# Designing a minibinder for an ArsR/SmtB metalloregulator

The target is an ArsR/SmtB family metalloregulatory transcription factor from Thermosulfurimonas. The site is largely helical, combining residues near its N-terminus with a stretch much farther along the chain.

Target sequence: MKRLTRRFKALGDGTRLSLLVLLSERPCCVCELAAALNLSQPTVTRHLQKLSDAGFVSAERHGFFQIYRLAPEDEEARRLLALTFEALKDDPAAEALREKLRRLEVGPPFLRKEVCGPCTGPEEKTLAEKEG

Starting minibinder, 84 residues: QNFSPFSEKTIKKLMAALVLFFAAAKMGFPSDDETKKKVRKMASKLSDEELDKMMEVMEDDDDDGGEEIEKIGREMLKKALEAQ

In silico complex, binder last:
């Protein structure tokens, strides 16, 4: 009961939903997630910690990188993720996030090599610039 | 400042669908694709007031919110079933 409520609260935030959509594509380091969302790394880490505490993601250190991945810890978490992704599968904002990650060229190449075919070299850093 | 590409309405409707789905499971409805479709349809028809009330409980610190969220899920599901 309390666990399920904490899981609902973890999923009820647009930034955390964005992180989950990105991680549904592949494991990512914090730098990739921050670049994809145009957020600071400390901000992304704070949200990832909330998702980890709710049992949706886990982190593993690989060299200098902190690599996050989907890691539902039980069947309830697994079902919540599945329902969330099904609800967002046709959402244009979710698809835009997936495309942005696929074109992103920051972070360790070994995370990108899991797709079939050779990795494209880094596209020039697109402007995540944006400023108001 | 909103750094999310998802609208608040999208988030609210997703949360309503999750709450309704788990309320349905507790009431003995099967967890199949037909139930998922019904629950998403029910969630899409909720009023802004109902969505906002649910979200207020979700934003409270987590100690006592679980019982209220389950109560809200049961009430929403019961109301939606009566409207069919």
């Amino acid at each position: 009961m309390k666990r399920l409520t904490r899981r609902f609260k973890a999923l009820g935030d647009g930034t955390r939903l964005s992180l989950l959509v990105l991680l549904s594509e592949r494991p990512c380091c914090v730098c990739e997630l921050a670049a994809a969302l145009n957020l600071s790394q400390p901000t992304v880490t704070r949200h990832l910690q909330k998702l980890s505490d709710a049992g949706f993601v886990s982190a593993e250190r690989h060299g200098f990188f902190q690599i996050y991945r989907l890691a539902p810890e039980d069947e309830e978490a697994r079902r919540l993720l599945a329902l969330t992704f099904e609800a967002l599968k046709d959402d244009p904002a979710a698809e835009a996030l997936r495309e942005k990650l696929r074109r992103l060229e920051v972070g360790p190449p070994f995370l990108r090599k899991e797709v079939c075919g050779p990795c494209t070299g880094p596209e020039e850093k697109t402007l995540a610039e944006k400023e108001g | 400042q909103n750094f999310s590409p998802f609208s608040e309405k999208t988030i609210k409707k997703l949360m309503a669908a999750l709450v309704l789905f788990f309320a349905a499971a507790k009431m003995g409805f099967p967890s199949d694709d037909e139930t998922k479709k019904k629950v998403r349809k029910m969630a899409s028809k909720l009023s802004d007031e109902e969505l906002d009330k649910m979200m207020e409980v979700m934003e409270d610190d987590d100690d006592d919110g679980g019982e209220e969220i389950e109560k809200i899920g049961r009430e929403m599901l019961k109301k939606a079933l009566e409207a069919q």

Structures and effects on binding are all a model's predictions, not measurements. Each design is made from, and compared with, the best so far, called the template. Residues belong to the binder unless identified as the target's.

## 1. A25V

What does A25V do in helix 1?

It is predicted to improve binding and enters the template. Valine adds hydrophobic bulk, but neither side chain touches the target consistently, so the contacts leave the gain unexplained.

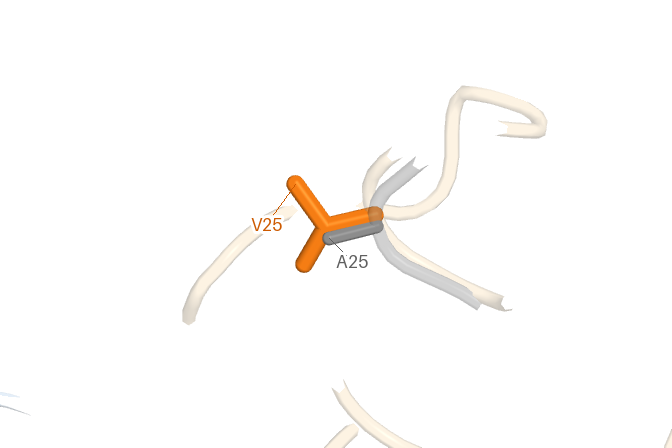
A25V, with the old side chain gray and the new one orange; target residues, blue in close-ups, are too distant to appear. Here and below, any dashes link polar atoms that lie close in one sampled model; some don't hold up in repeat predictions, and the text doesn't count them.

## 2. F3N

How does F3N fare in the N-terminal loop?

The calculation is indifferent, and the template keeps F3. Its ring only grazes target T15 and L39, and asparagine makes no lasting contact, so there is probably little to lose.

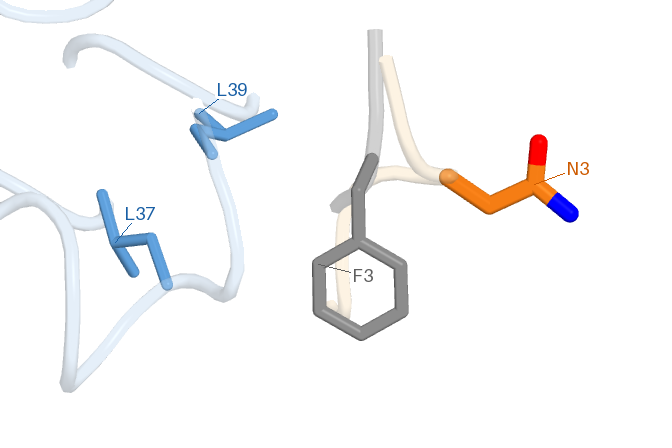
F3N with target L37 and L39.

## 3. M15V + R40K

What follows from M15V + R40K, in helices 1 and 2?

Predicted binding is about the same, and neither replacement is kept. M15 rests against target F8, L11 and G12, whereas valine just reaches the last two. R40 meets target L83 and A87, whereas lysine only brushes target E86. New contacts may compensate: F21 and F22 with target R79, and M58 with target K9.

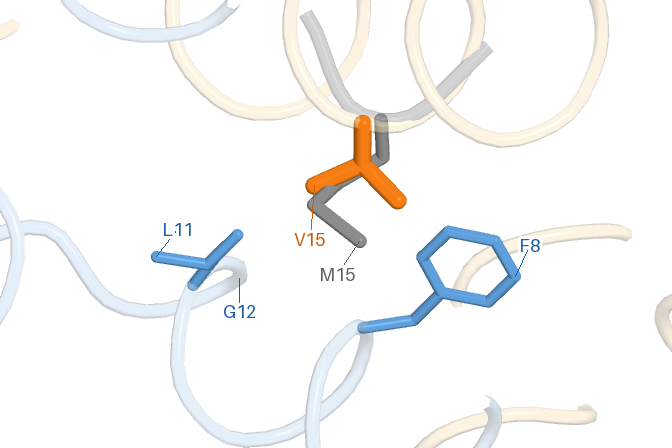
M15V with target F8, L11 and G12.

## 4. L18V

How does helix 1 respond to L18V?

The replacement is computed to be unfavorable, so L18 stays. Leucine sits among the hydrophobic target residues F8, L11, L80 and L83, and the shorter valine loses target L11 and L83. Either the reduced reach or valine's β-branching, which suits helices less well, could be responsible.

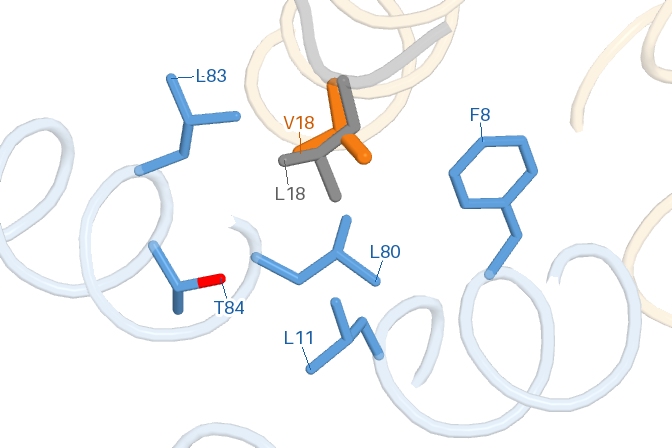
L18V with target F8, L11, L80, L83 and T84.

## 5. S4M

What happens with S4M in the N-terminal loop?

The model finds no clear difference, and S4 remains. Serine lies against target G14, while methionine finds no steady partner. Meanwhile F3 picks up target L37 and F21 picks up target R79, perhaps offsetting the loss.

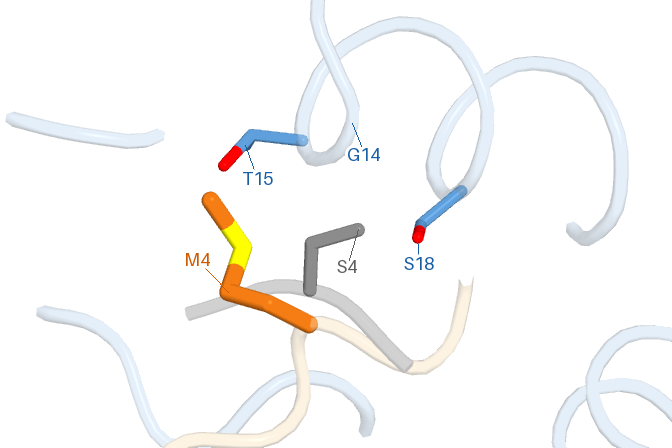
S4M with target G14, T15 and S18.

## 6. D64W

What comes of D64W, in the loop between helices 3 and 4?

It is computed to be neutral and is set aside. Aspartate skims target K2, and tryptophan, despite its large ring, settles against no target residue.

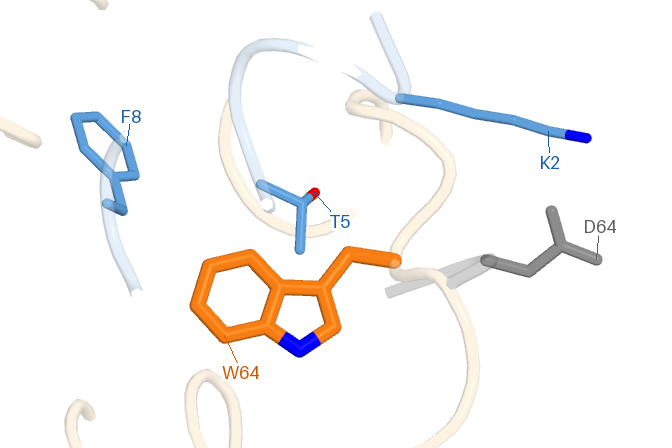
D64W with target K2, T5 and F8.

## 7. R40I

How does R40I in helix 2 compare?

This design is far more likely to bind, by the model, and becomes the template. Isoleucine retains arginine's contacts with target L83 and A87 and adds target E86. Neighboring V39 now reaches target L83, and F6 reaches target G14. A compact hydrophobic side chain plausibly suits this leucine and alanine surface better than a flexible, charged one. That fits the lack of gain with lysine, although lysine appears only alongside M15V.

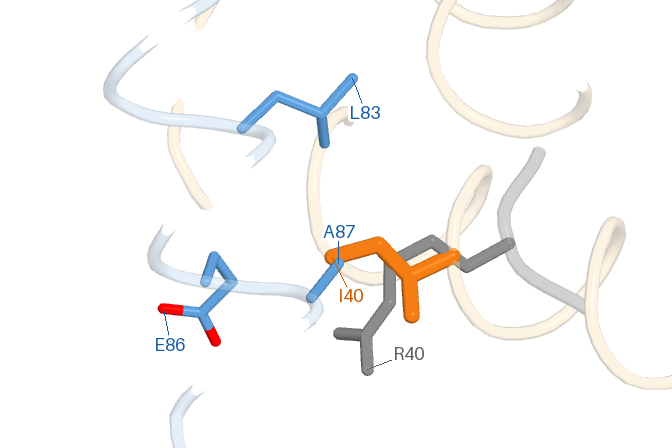
R40I with target L83, E86 and A87.

## 8. L77F

What is the effect of L77F in helix 4?

Predicted binding holds level, and L77 is retained. Neither residue engages the target steadily. F6 loses its contact with target G14, at no evident cost.

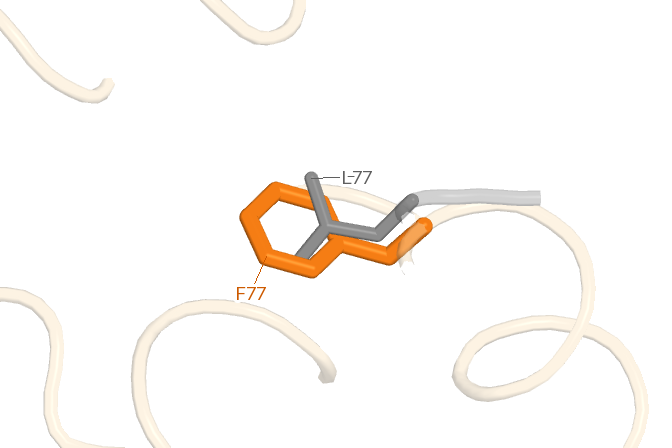
L77F, with no target residue near enough to draw.

## 9. L14F + V19L

What does L14F + V19L do in helix 1?

The pair is strongly disfavored by the calculation and is dropped. Phenylalanine keeps leucine's contacts with target L17 and T84 and adds target L11, while position 19 stays against target F8. Elsewhere, M15 trades target L11 for target F8, V39 loses target L83, and G66 gains a backbone hydrogen bond to target T5. Extra bulk may disturb a close fit, but neither replacement can be blamed individually.

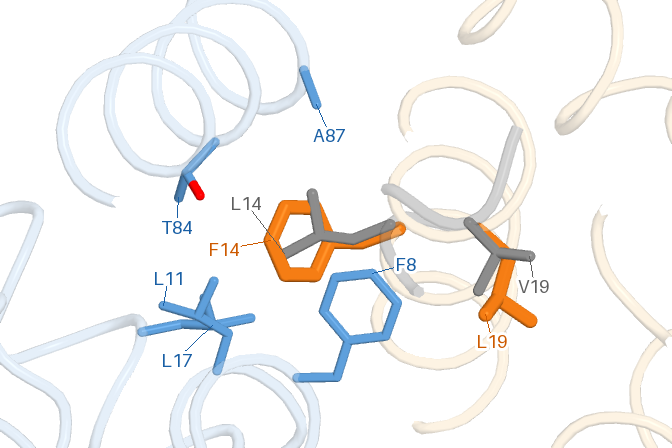
L14F + V19L with target F8, L11, L17, T84 and A87.

## 10. F22H + I69L

How does F22H + I69L fare, in helices 1 and 4?

The pair is computed to be favorable, and both replacements join the template. F22 contacts target M1 and L4, whereas the smaller, more polar histidine contacts target L4 and F8. Position 69 meets target T5 and F8 either way. V25 gains target R79 and E70 gains target L4, while S31 loses its hydrogen bond to target R79. The fit around the target's N-terminal helix may improve, though the credit cannot be divided.

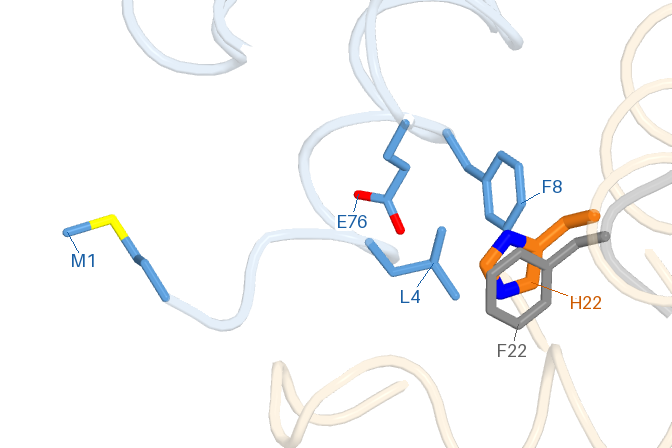
F22H with target M1, L4, F8 and E76.

## 11. K36L

What does K36L do in helix 2?

It is predicted to impair binding severely, so K36 stays. Both side chains lie against target A82 and L83, but other contacts disappear: H22 with target F8, V25 with target R79, and L69 with target T5. M58 gains a backbone hydrogen bond to target K9. Lysine's length, or its charge near target E86, may help position the binder, although no salt bridge is evident.

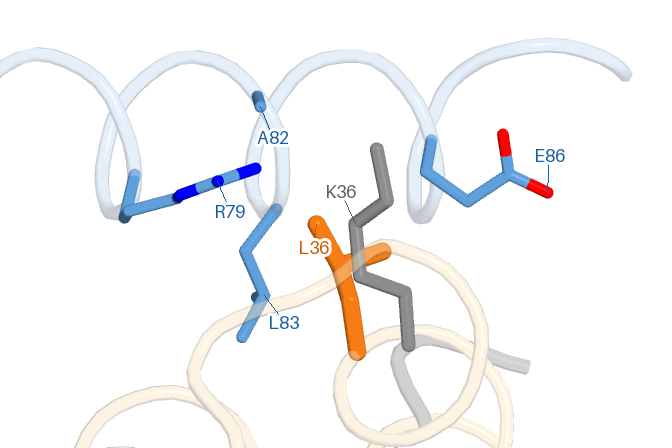
K36L with target R79, A82, L83 and E86.

## 12. L18A

What is the outcome of L18A in helix 1?

By the model, the design is about as likely to bind as the template, which keeps L18. Of target F8, L11, L80 and L83, alanine retains only the first. L14 gains target A87 and L88, and I11 gains target G14, while M15, L69 and E70 lose target G12, T5 and L4, respectively.

Lost reach alone therefore cannot explain L18V. Alanine's strong helix preference, or the shifted contacts, may compensate in a way valine does not.

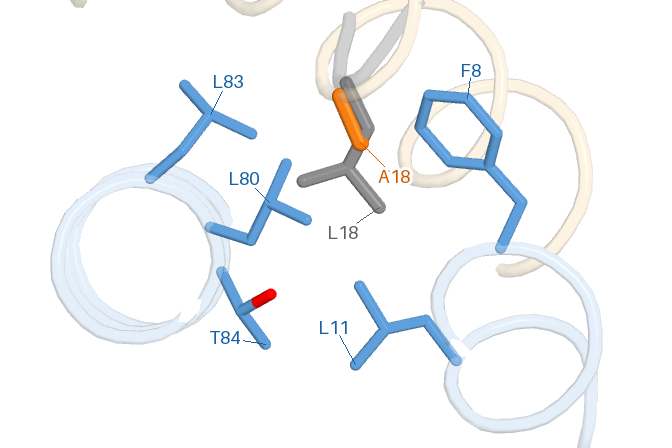
L18A with target F8, L11, L80, L83 and T84.

## 13. V39F

How does helix 2 respond to V39F?

The calculation disfavors it, and V39 is retained. Valine touches target L83, but phenylalanine has no stable target contact, suggesting that the ring does not fit the same space. H22 also gains target E76, and L69 loses target T5.

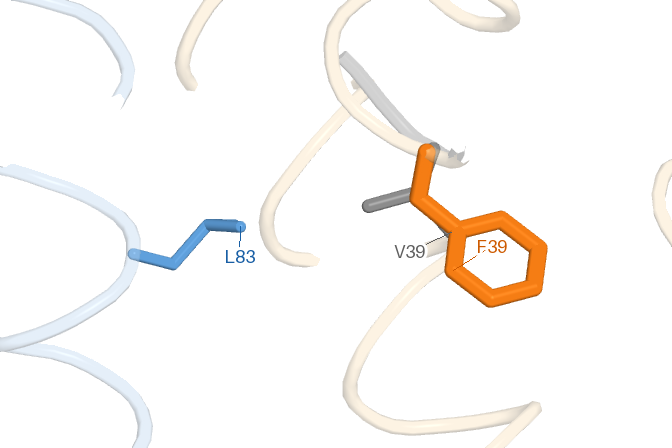
V39F with target L83.

## 14. M15I

What follows from M15I in helix 1?

Computed binding scarcely changes, and the template stands. Isoleucine covers target L11 and G12 as methionine does, so either hydrophobic shape seems adequate. D64 gains target R6, while L69 loses target T5.

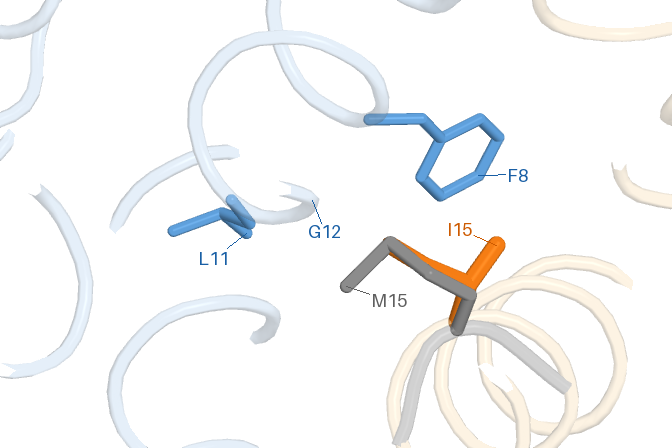
M15I with target F8, L11 and G12.

## 15. D63S

What happens with D63S in the acidic loop after helix 3?

It is neither favored nor disfavored by the calculation and is not carried forward. A glancing contact with target K2 gives way to a backbone hydrogen bond with target T5. Such a bond may add little in a loop, where water competes for it.

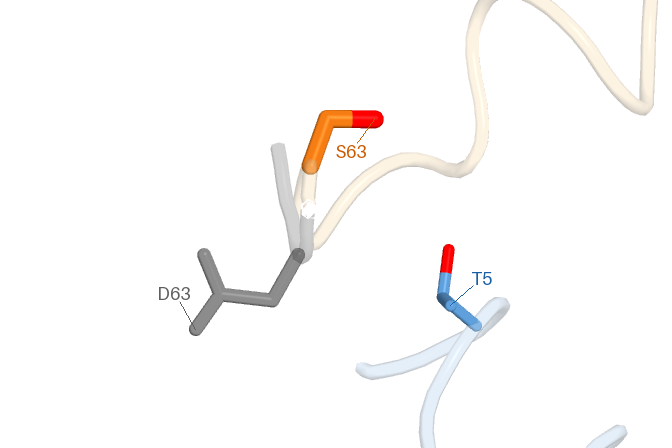
D63S with target T5.

## 16. V19M

How does V19M in helix 1 compare?

It is predicted to leave binding about the same, so V19 remains. Both side chains rest against target F8, and methionine's extra length finds no new partner.

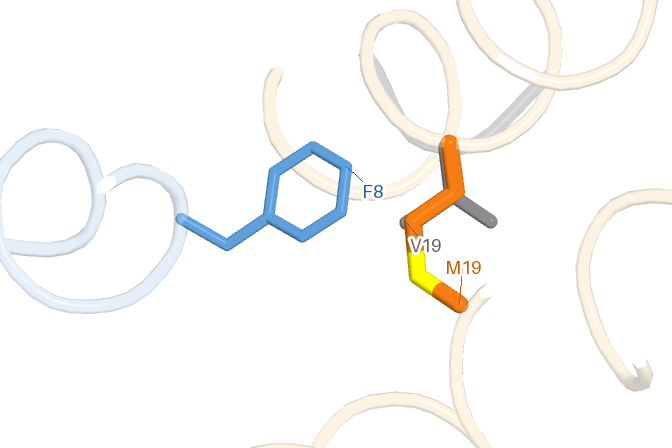
V19M with target F8.

## What this target wants from a binder

The best design carries A25V + R40I + F22H + I69L. By the model, it is far more likely to bind than the starting minibinder, and its interface is predicted with confidence.

Final sequence: QNFSPFSEKTIKKLMAALVLFHAAVKMGFPSDDETKKKVIKMASKLSDEELDKMMEVMEDDDDDGGEELEKIGREMLKKALEAQ

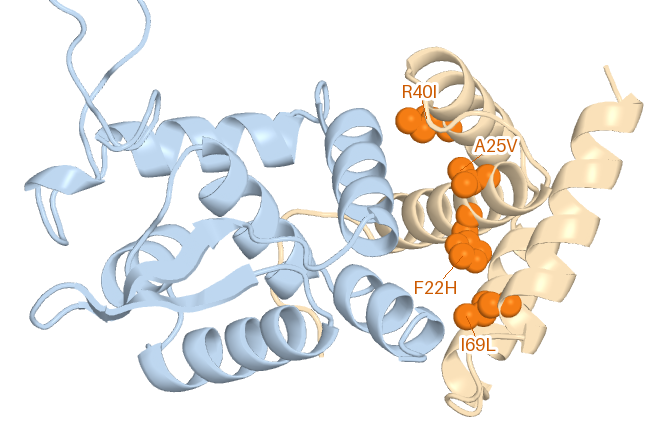
The final complex, with the target pale blue, the binder pale orange and the side chains that differ from the start as orange spheres.

The predictions favor a largely hydrophobic face on helix 1. L14 meets target L17 and T84, M15 covers target L11 and G12, and L18 spans target F8, L11, L80 and L83. V19, H22, M58 and L69 gather around target F8, with H22 and L69 supported only as a pair. Valine is preferred to alanine at position 25, which ends up against target R79. Position 15 tolerates isoleucine, and position 19 methionine. In the N-terminal loop, the ring of F6 lies in a broad patch including target L17, L88 and L97, though no replacement tests it.

On helix 2, around target L83, the calculation favors lysine at 36, compact valine at 39 and, notably, isoleucine at 40. It argues against leucine at 36, phenylalanine at 39, valine at 18 (although alanine is tolerated) and the combination L14F + V19L. The loop replacements tried bring no predicted benefit, so added hydrophobicity appears to help only at particular positions.